Sequence changes in a minibinder directed at a plant Sm protein

The target was an Sm domain-containing protein from Mesangiospermae.

Target sequence: MSSGGAEKASGGVGGGSVKTPADFLKSIRGRPVVVKLNSGVDYRGILACLDGYMNIAMEQTEEYVNGQLKNKYGDAFIRGNNVLYISTSKRTLGDGA

Starting minibinder sequence: SAREIKAEIREIEKMLKEAEDDPEALEEVIEDLILALLQAIFLGIQKKKREKLLYKALELYGKSSPPSKKELKKMIREFKKILREAQ

Here is the predicted structure of the unmutated complex.
């Protein structure tokens, strides 16, 4: 997506005039996320795109298995059928220091 | 599947309990709830009922004030009921 980073995301004031799923997806773009796969693997990175089939494009993507970093991929694409869930919570992103 | 979404709902309930009255934490709860609803809709589980609940959640998210813990608990209960009926 070519529009990344133009809007400054500020915490706490989510969604302003968010009325549709598309509005919501735009509001969380560029945010750090955790994507847990059905396999038990976690991907952590910056959400670039999420479509209506839960297909996910991510940036600065790291793969974690059992809490251990296994790979760094840069850009990654995750098929929606492999996704267990997605979280934007800072707590699920490892809030160490 | 509906089983996997139920697991995510349980994590969302933990987030809600830990959020207490923190507005930023409550915003994170409703964000994750909306993501769970979108996923359930794409799995085709009771699409009509989930769309109604999804738009209710989007309405709360779009308000200038954060959602209340009570409102989020009610939505989570409704989501769990829809998932049970889909099984």
């Amino acid at each position: 997506m070519s529009s990344g980073g133009a809007e400054k995301a500020s915490g706490g004031v989510g969604g302003g005039s968010v009325k549709t799923p598309a509005d919501f997806l735009k509001s969380i773009r560029g945010r750090p996320v955790v994507v847990k796969l059905n396999s038990g693997v976690d991907y952590r990175g910056i959400l670039a795109c999420l479509d209506g089939y839960m297909n996910i494009a991510m940036e600065q993507t790291e793969e974690y298995v059992n809490g251990q970093l296994k790979n760094k991929y840069g850009d990654a694409f995750i098929r929606g059928n492999n996704v267990l869930y997605i979280s934007t919570s800072k707590r699920t992103l490892g809030d160490g220091a | 599947s509906a089983r996997e979404i139920k697991a995510e709902i349980r994590e969302i309930e933990k987030m809600l309990k830990e959020a207490e009255d923190d507005p930023e934490a409550l915003e994170e709860v409703i964000e994750d709830l909306i993501l769970a609803l979108l996923q359930a809709i794409f799995l085709g589980i009771q699409k009509k009922k989930r769309e109604k609940l999804l738009y209710k959640a989007l309405e709360l998210y779009g308000k200038s004030s954060p959602p209340s813990k009570k409102e989020l608990k009610k939505m989570i209960r409704e989501f769990k009921k829809i998932l049970r009926e889909a099984q």

Nothing was measured in the laboratory: both the structures and the effects of the mutations were computational predictions.

The first variant, E24Y+F42Y, altered the binder's second helix, where Glu24 formed a salt bridge with target Lys90 and Phe42 lay against target Gly52, Tyr53 and Met54. It was predicted to bind about as well as the starting design, which remained the incumbent. Tyr24 made no lasting contact, while Tyr42 kept Tyr53 and Met54. Either the salt bridge was dispensable here or the two mutations offset each other.

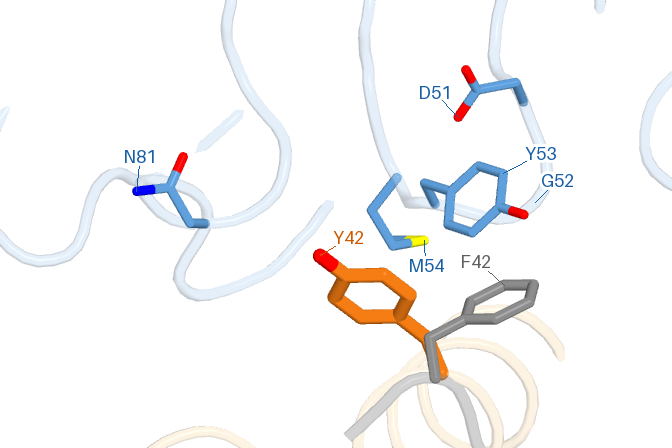
F42Y beside target Gly52, Tyr53 and Met54, with the old side chain in gray, the new one in orange and target residues in blue. Each close-up shows one of several predicted models, with close polar atoms joined by dashes; only those that persist from model to model count as bonds in the text.

L35Y replaced a leucine in the middle of helix 2 that rested on target Phe24 and Ile86. With this mutation, the binder's modelled grip was far worse. No reliable bound arrangement emerged, so the new contacts could not be assigned. A rigid ring with a polar hydroxyl probably fitted poorly into this hydrophobic site.

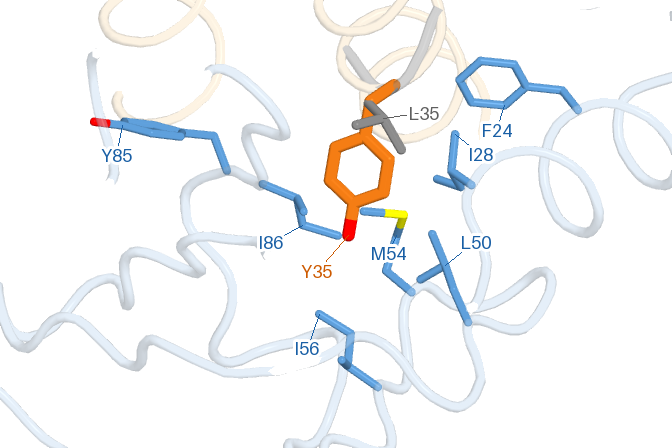
L35Y, superimposed on the earlier design's pose, near target Phe24, Ile28, Leu50 and Ile86.

E8D+E27D shortened two acidic binder residues: Glu8 in helix 1, which touched target Tyr85, and Glu27 in helix 2, which had no regular partner. The complex was expected to be about as stable as before, and neither mutation was kept. Asp8 still met Tyr85, Asp27 remained free, and binder Glu4 gained a hydrogen bond to target Asn38. With charge preserved, side-chain length apparently mattered little.

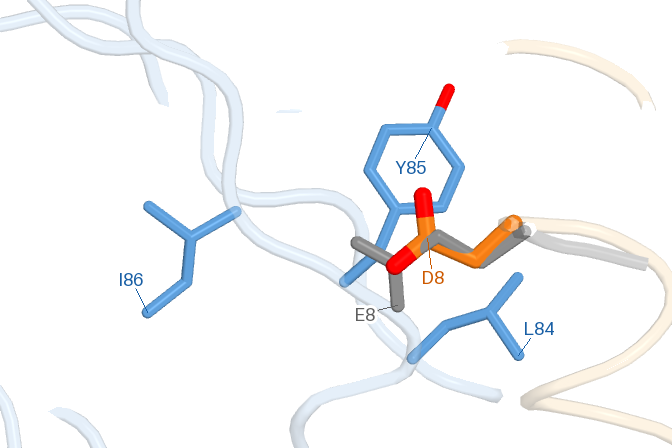
E8D near target Leu84, Tyr85 and Ile86.

E8R reversed the charge of the same glutamate facing target Tyr85. It greatly improved predicted binding, and this variant became the incumbent. Arg8 still lay against Tyr85; elsewhere, binder Glu28 gained a hydrogen bond to the backbone of target Lys90, and binder Asp32 lost one to the side chain of target Thr88. Arginine's flat, positive guanidinium group may have suited the aromatic ring better than either carboxylate had.

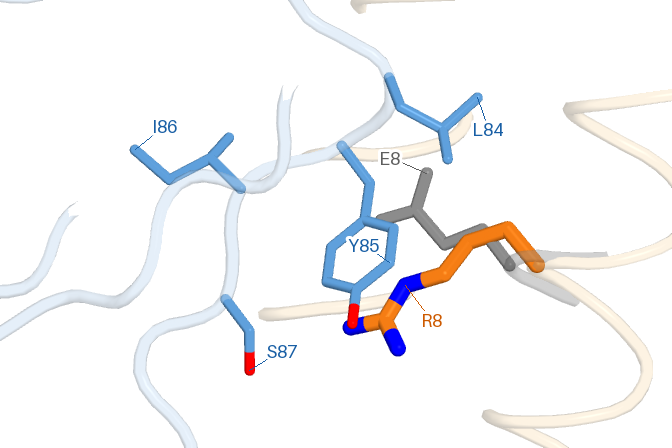
E8R beside the target strand from Leu84 to Ser87.

D32N removed the charge from Asp32 in helix 2, which hydrogen-bonded to target Ser87 and the backbone of Thr88. Bearing this substitution, the binder was predicted to bind less strongly. Asn32 kept those bonds and added one to the Thr88 side chain, but the binder lost links from Glu24, Glu28 and Gln39 to target Lys90, Ser89 and Val83, respectively. The charge may have helped to seat the helix, and new contacts from binder Arg8 evidently did not compensate.

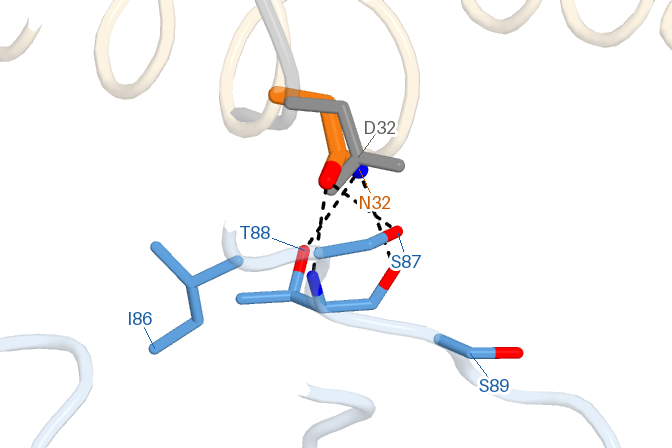
D32N beside target Ser87, Thr88 and Ser89.

L38I changed a helix 2 leucine that touched target Phe24. The computed result was essentially unchanged binding, and the incumbent stood. Ile38 met target Pro21 and Leu25 instead, which suggested an even exchange of one hydrophobic surface for another.

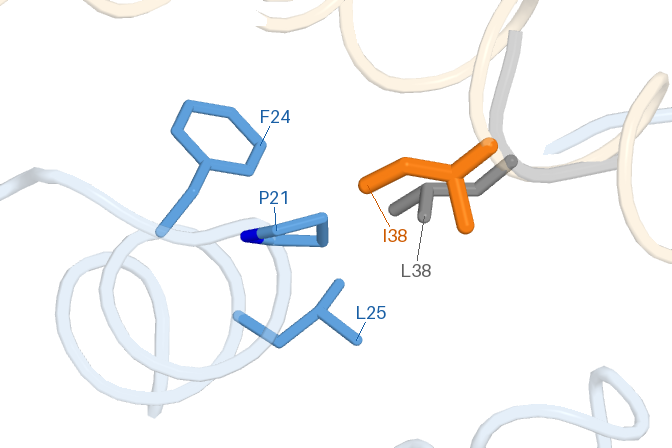
L38I among target Pro21, Phe24 and Leu25.

E4I+F42Y altered binder Glu4, which lay on target Leu84 from helix 1, and Phe42, then touching target Tyr53, Met54 and Gly80. With this pair, the binder was predicted to grip better, and both mutations joined E8R in the incumbent. Ile4 stayed on Leu84, and Tyr42 on Tyr53 and Met54. Giving that leucine a hydrophobic neighbour in place of a charged one was a plausible benefit, although neither mutation was tested alone.

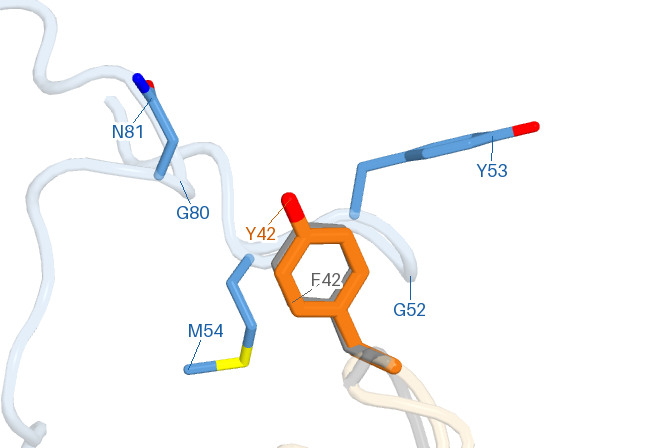
F42Y near target Tyr53, Met54 and Gly80.

D32N+L38I combined changes to binder Asp32, bonded to target Ser87 and Thr88, and binder Leu38, resting on target Phe24. The complex was expected to be less stable. The binder shifted: Asn32 bonded to the backbone of target Ile86, and Ile38 met target Pro21, Leu25 and Gly52. Binder Arg8 left target Tyr85 for other partners, while Ile4 and Glu24 lost their hold on target Leu84 and Lys90. The rearranged interface seemed a poorer match.

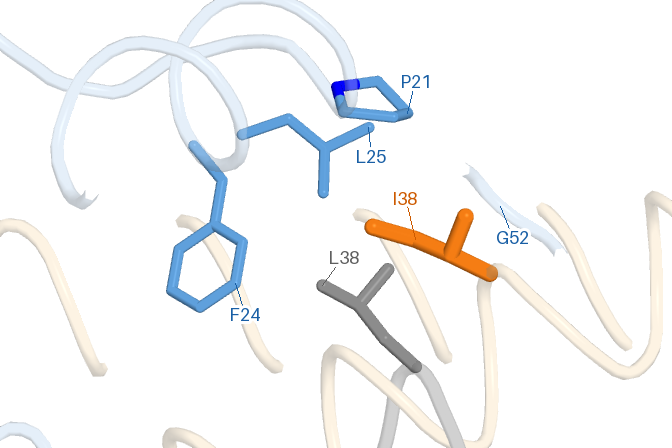
L38I near target Pro21, Phe24, Leu25 and Gly52.

D32N was then applied alone to the same incumbent, again replacing the aspartate at target Ser87 and Thr88. It severely impaired predicted binding. Asn32 still touched both residues, but its hydrogen bond to Ser87 disappeared, as did the salt bridge from binder Glu24 to target Lys90. Since the two side chains are nearly identical in shape, the carboxylate itself was probably what mattered.

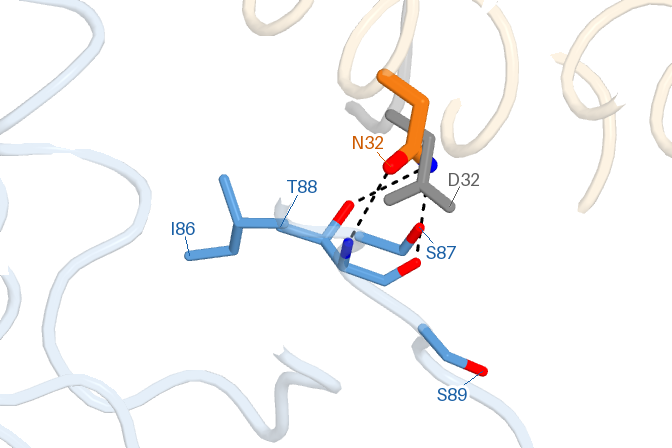
D32N alongside target Ile86, Ser87, Thr88 and Ser89.

I34R+S64T changed Ile34 in helix 2, a neighbour of target Phe24, and Ser64, a binder loop residue with no persistent contact. Bearing these substitutions, the binder was modelled as binding less strongly. Arg34 still reached Phe24 and Thr64 stayed free, but the binder moved and its Tyr61 lost target Val18. A charge introduced at the hydrophobic patch was the likelier cause, though the mutations were not separated.

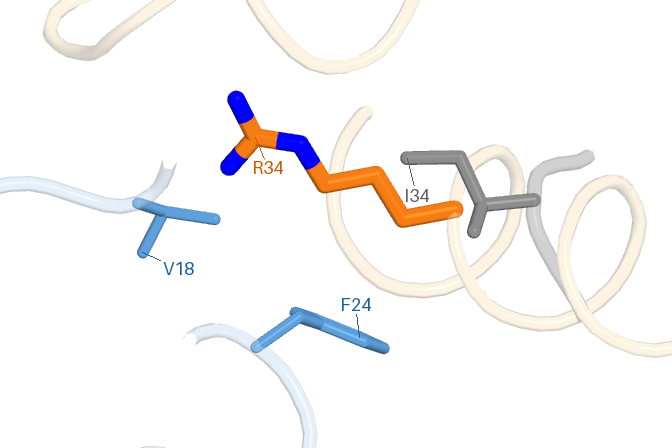
I34R near target Val18 and Phe24.

A19L+L35M altered Ala19 in helix 1, which only grazed target Arg91, and binder Leu35, seated on target Phe24 and Ile86. The prediction for this variant was weaker binding. Leu19 now lay against Arg91, and Met35 added target Ile28 and Leu50 to its partners, so the contacts did not explain the loss. Methionine's flexibility may have carried a cost that the wider contact failed to repay.

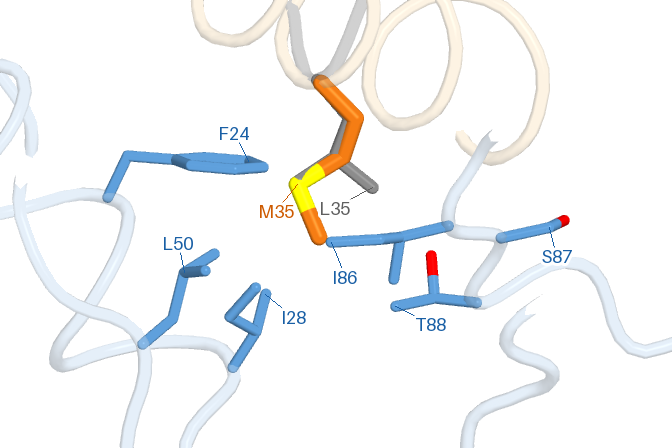
L35M among target Phe24, Ile28, Leu50 and Ile86.

Q39E+Y42E placed acids in helix 2, where Gln39 touched target Met54 and hydrogen-bonded to the target backbone near Leu84, and Tyr42 covered target Tyr53 and Met54. With these mutations, the predicted grip was far worse. Glu39 met target Met54 and Tyr85 and bonded to the backbone of Ile86, while Glu42 scarcely reached the target. Losing the ring, losing an amide hydrogen-bond donor and partly burying charge could all have contributed.

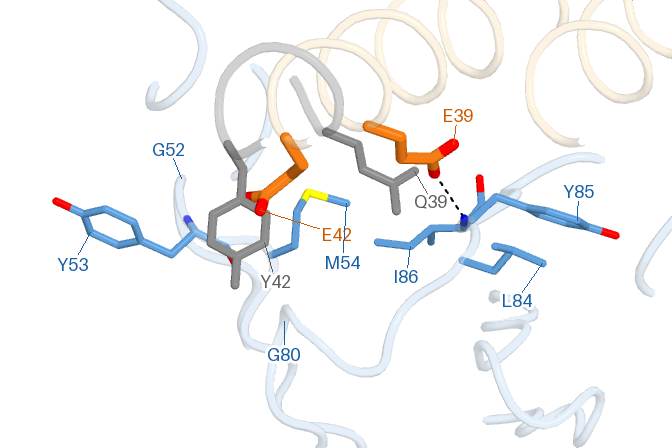
Q39E+Y42E near target Tyr53, Met54, Leu84, Tyr85 and Ile86.

Y55S+Y61I removed two rings from helix 3: Tyr55, on target Pro21, and Tyr61, on target Val18 and Phe24. The resulting complex was expected to be less stable. Ile61 retained both partners, but Ser55 had none, and binder Leu38 lost Phe24. The smaller residues presumably covered this nonpolar surface less completely.

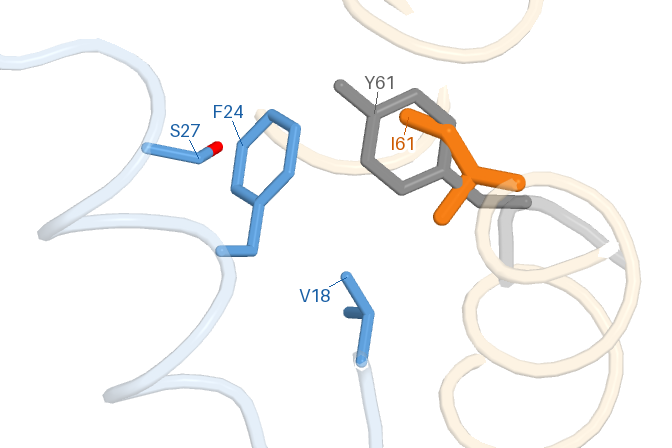
Y61I beside target Val18, Phe24 and Ser27.

L54Y+Y55F altered adjacent helix 3 residues at target Pro21, which Leu54 merely brushed and Tyr55 rested against. The pair greatly impaired computed binding. Both new rings touched Pro21, and binder Leu38 again lost target Phe24. These modest changes hardly accounted for so large an effect, although crowding around the proline or loss of the hydroxyl at position 55 might have played a part.

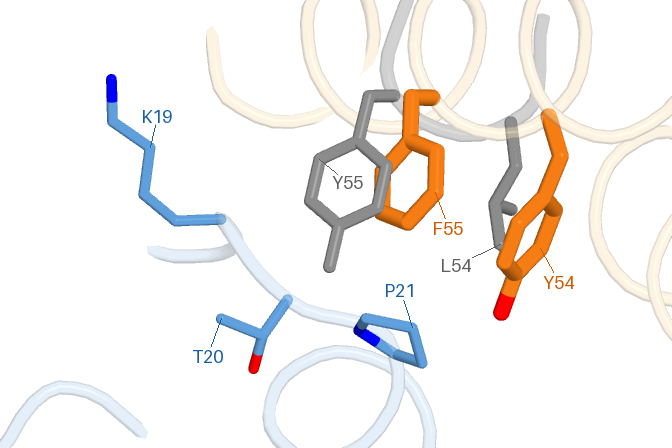
L54Y+Y55F near target Lys19, Thr20 and Pro21.

I4V+A19W trimmed binder Ile4, on target Leu84, and enlarged binder Ala19, at the fringe of target Arg91. Bearing both substitutions, the binder had roughly unchanged predicted strength, and the incumbent was retained. Val4 kept Leu84, while Trp19 lay on Arg91, which also gained a salt bridge from binder Asp22. Binder Tyr42 traded target Tyr53 for Gly52. The added contacts around Arg91 appeared to bring little net benefit.

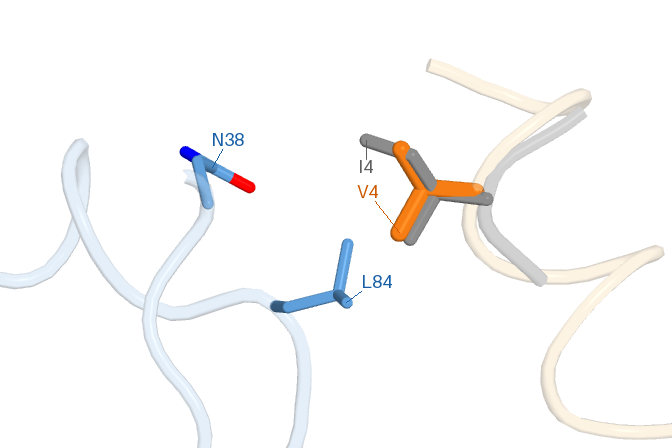
I4V near target Asn38 and Leu84.

D21G+Q46M changed two binder loop residues, neither in sustained contact with the target. This variant was predicted to bind better and became the incumbent. Gly21 and Met46 likewise made no sustained contact, and the only gain was between binder Leu58 and target Lys19. An indirect effect on how the helices settled was possible, but the contacts offered no clear explanation.

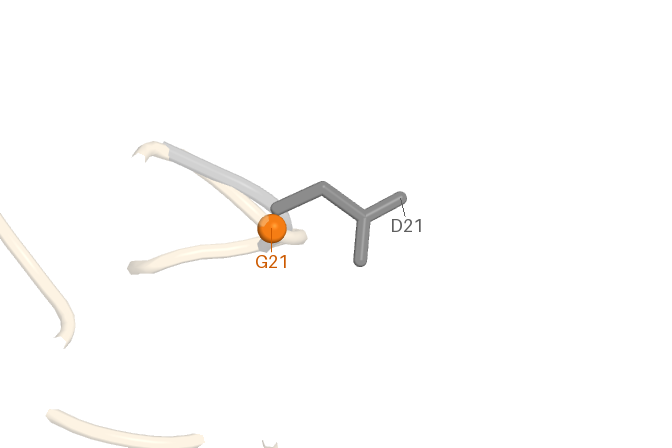
D21G in a binder loop, with no target residue near enough to be drawn.

E24D+D32N shortened binder Glu24, the salt-bridge partner of target Lys90, and neutralized binder Asp32 at target Ser87 and Thr88. With these changes, the modelled grip was far worse. Asp24 had no stable partner, Asn32 bonded instead to the backbone of target Ile86, and binder Glu28 and Leu58 lost their contacts with target Lys90 and Lys19. The result agreed with the earlier cost of D32N, perhaps compounded by the shorter reach of Asp24.

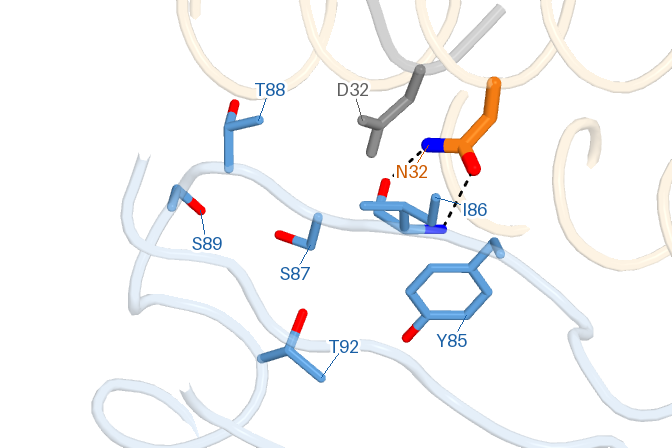
D32N beside the target segment from Tyr85 to Ser89.

R8K+Y42Q replaced binder Arg8, on target Tyr85, and binder Tyr42, then against target Asp51, Gly52 and Met54. The complex was expected to be much less stable. Lys8 still touched Tyr85, whereas Gln42 met target Gly52 and Tyr53 but no longer Met54. Lysine lacks arginine's flat stacking group and glutamine lacks tyrosine's ring, so either loss could have been responsible.

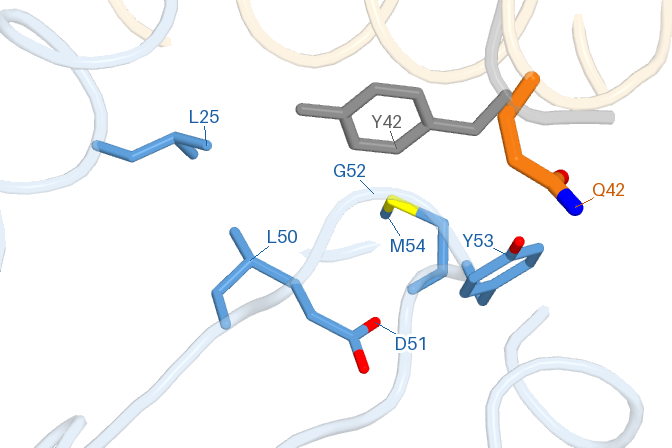
Y42Q near target Asp51, Gly52, Tyr53 and Met54.

The best design overall carried E4I+E8R+D21G+F42Y+Q46M. Its interface was modelled with confidence, and it was predicted to bind far better than the starting design.

Final sequence: SARIIKARIREIEKMLKEAEGDPEALEEVIEDLILALLQAIYLGIMKKKREKLLYKALELYGKSSPPSKKELKKMIREFKKILREAQ

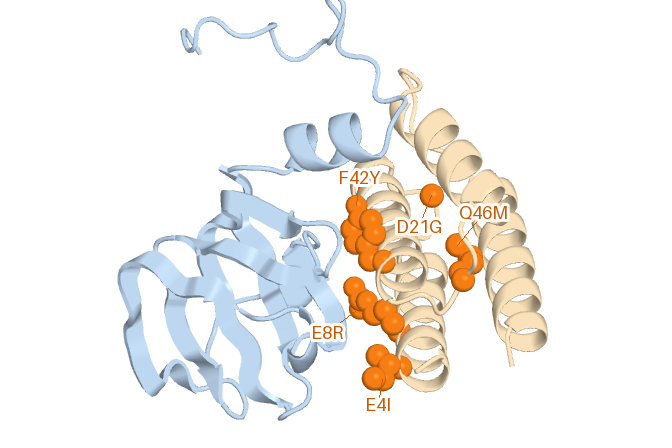
The whole final complex, with the target in pale blue, the binder in pale orange and the side chains that differ from the start as orange spheres.

Taken together, the predictions favored a binder that covered target Phe24 and Pro21 with nonpolar side chains: Ile34, Leu35 and Leu38 from helix 2, and Tyr55, Leu58 and Tyr61 from helix 3. Isoleucine was tolerated at position 38, but tyrosine at 35 was strongly disfavored. Paired changes that included arginine at 34, methionine at 35 or altered rings on helix 3 also fared worse.

Along the target segment from Leu84 to Lys90, the clearest preferences were for arginine at binder position 8, against Tyr85, and aspartate rather than asparagine at 32, against Ser87 and Thr88. Binder Glu24, Glu28 and Glu31 completed this polar network. With less certainty, because the mutations came in pairs, the predictions favored a branched hydrophobic residue at 4, glutamine at 39 and an aromatic ring at 42, with acids kept away from target Met54. The binder's Gly21 and Met46 helped as a pair from outside the interface, whereas extra bulk aimed at target Arg91 showed no predicted advantage.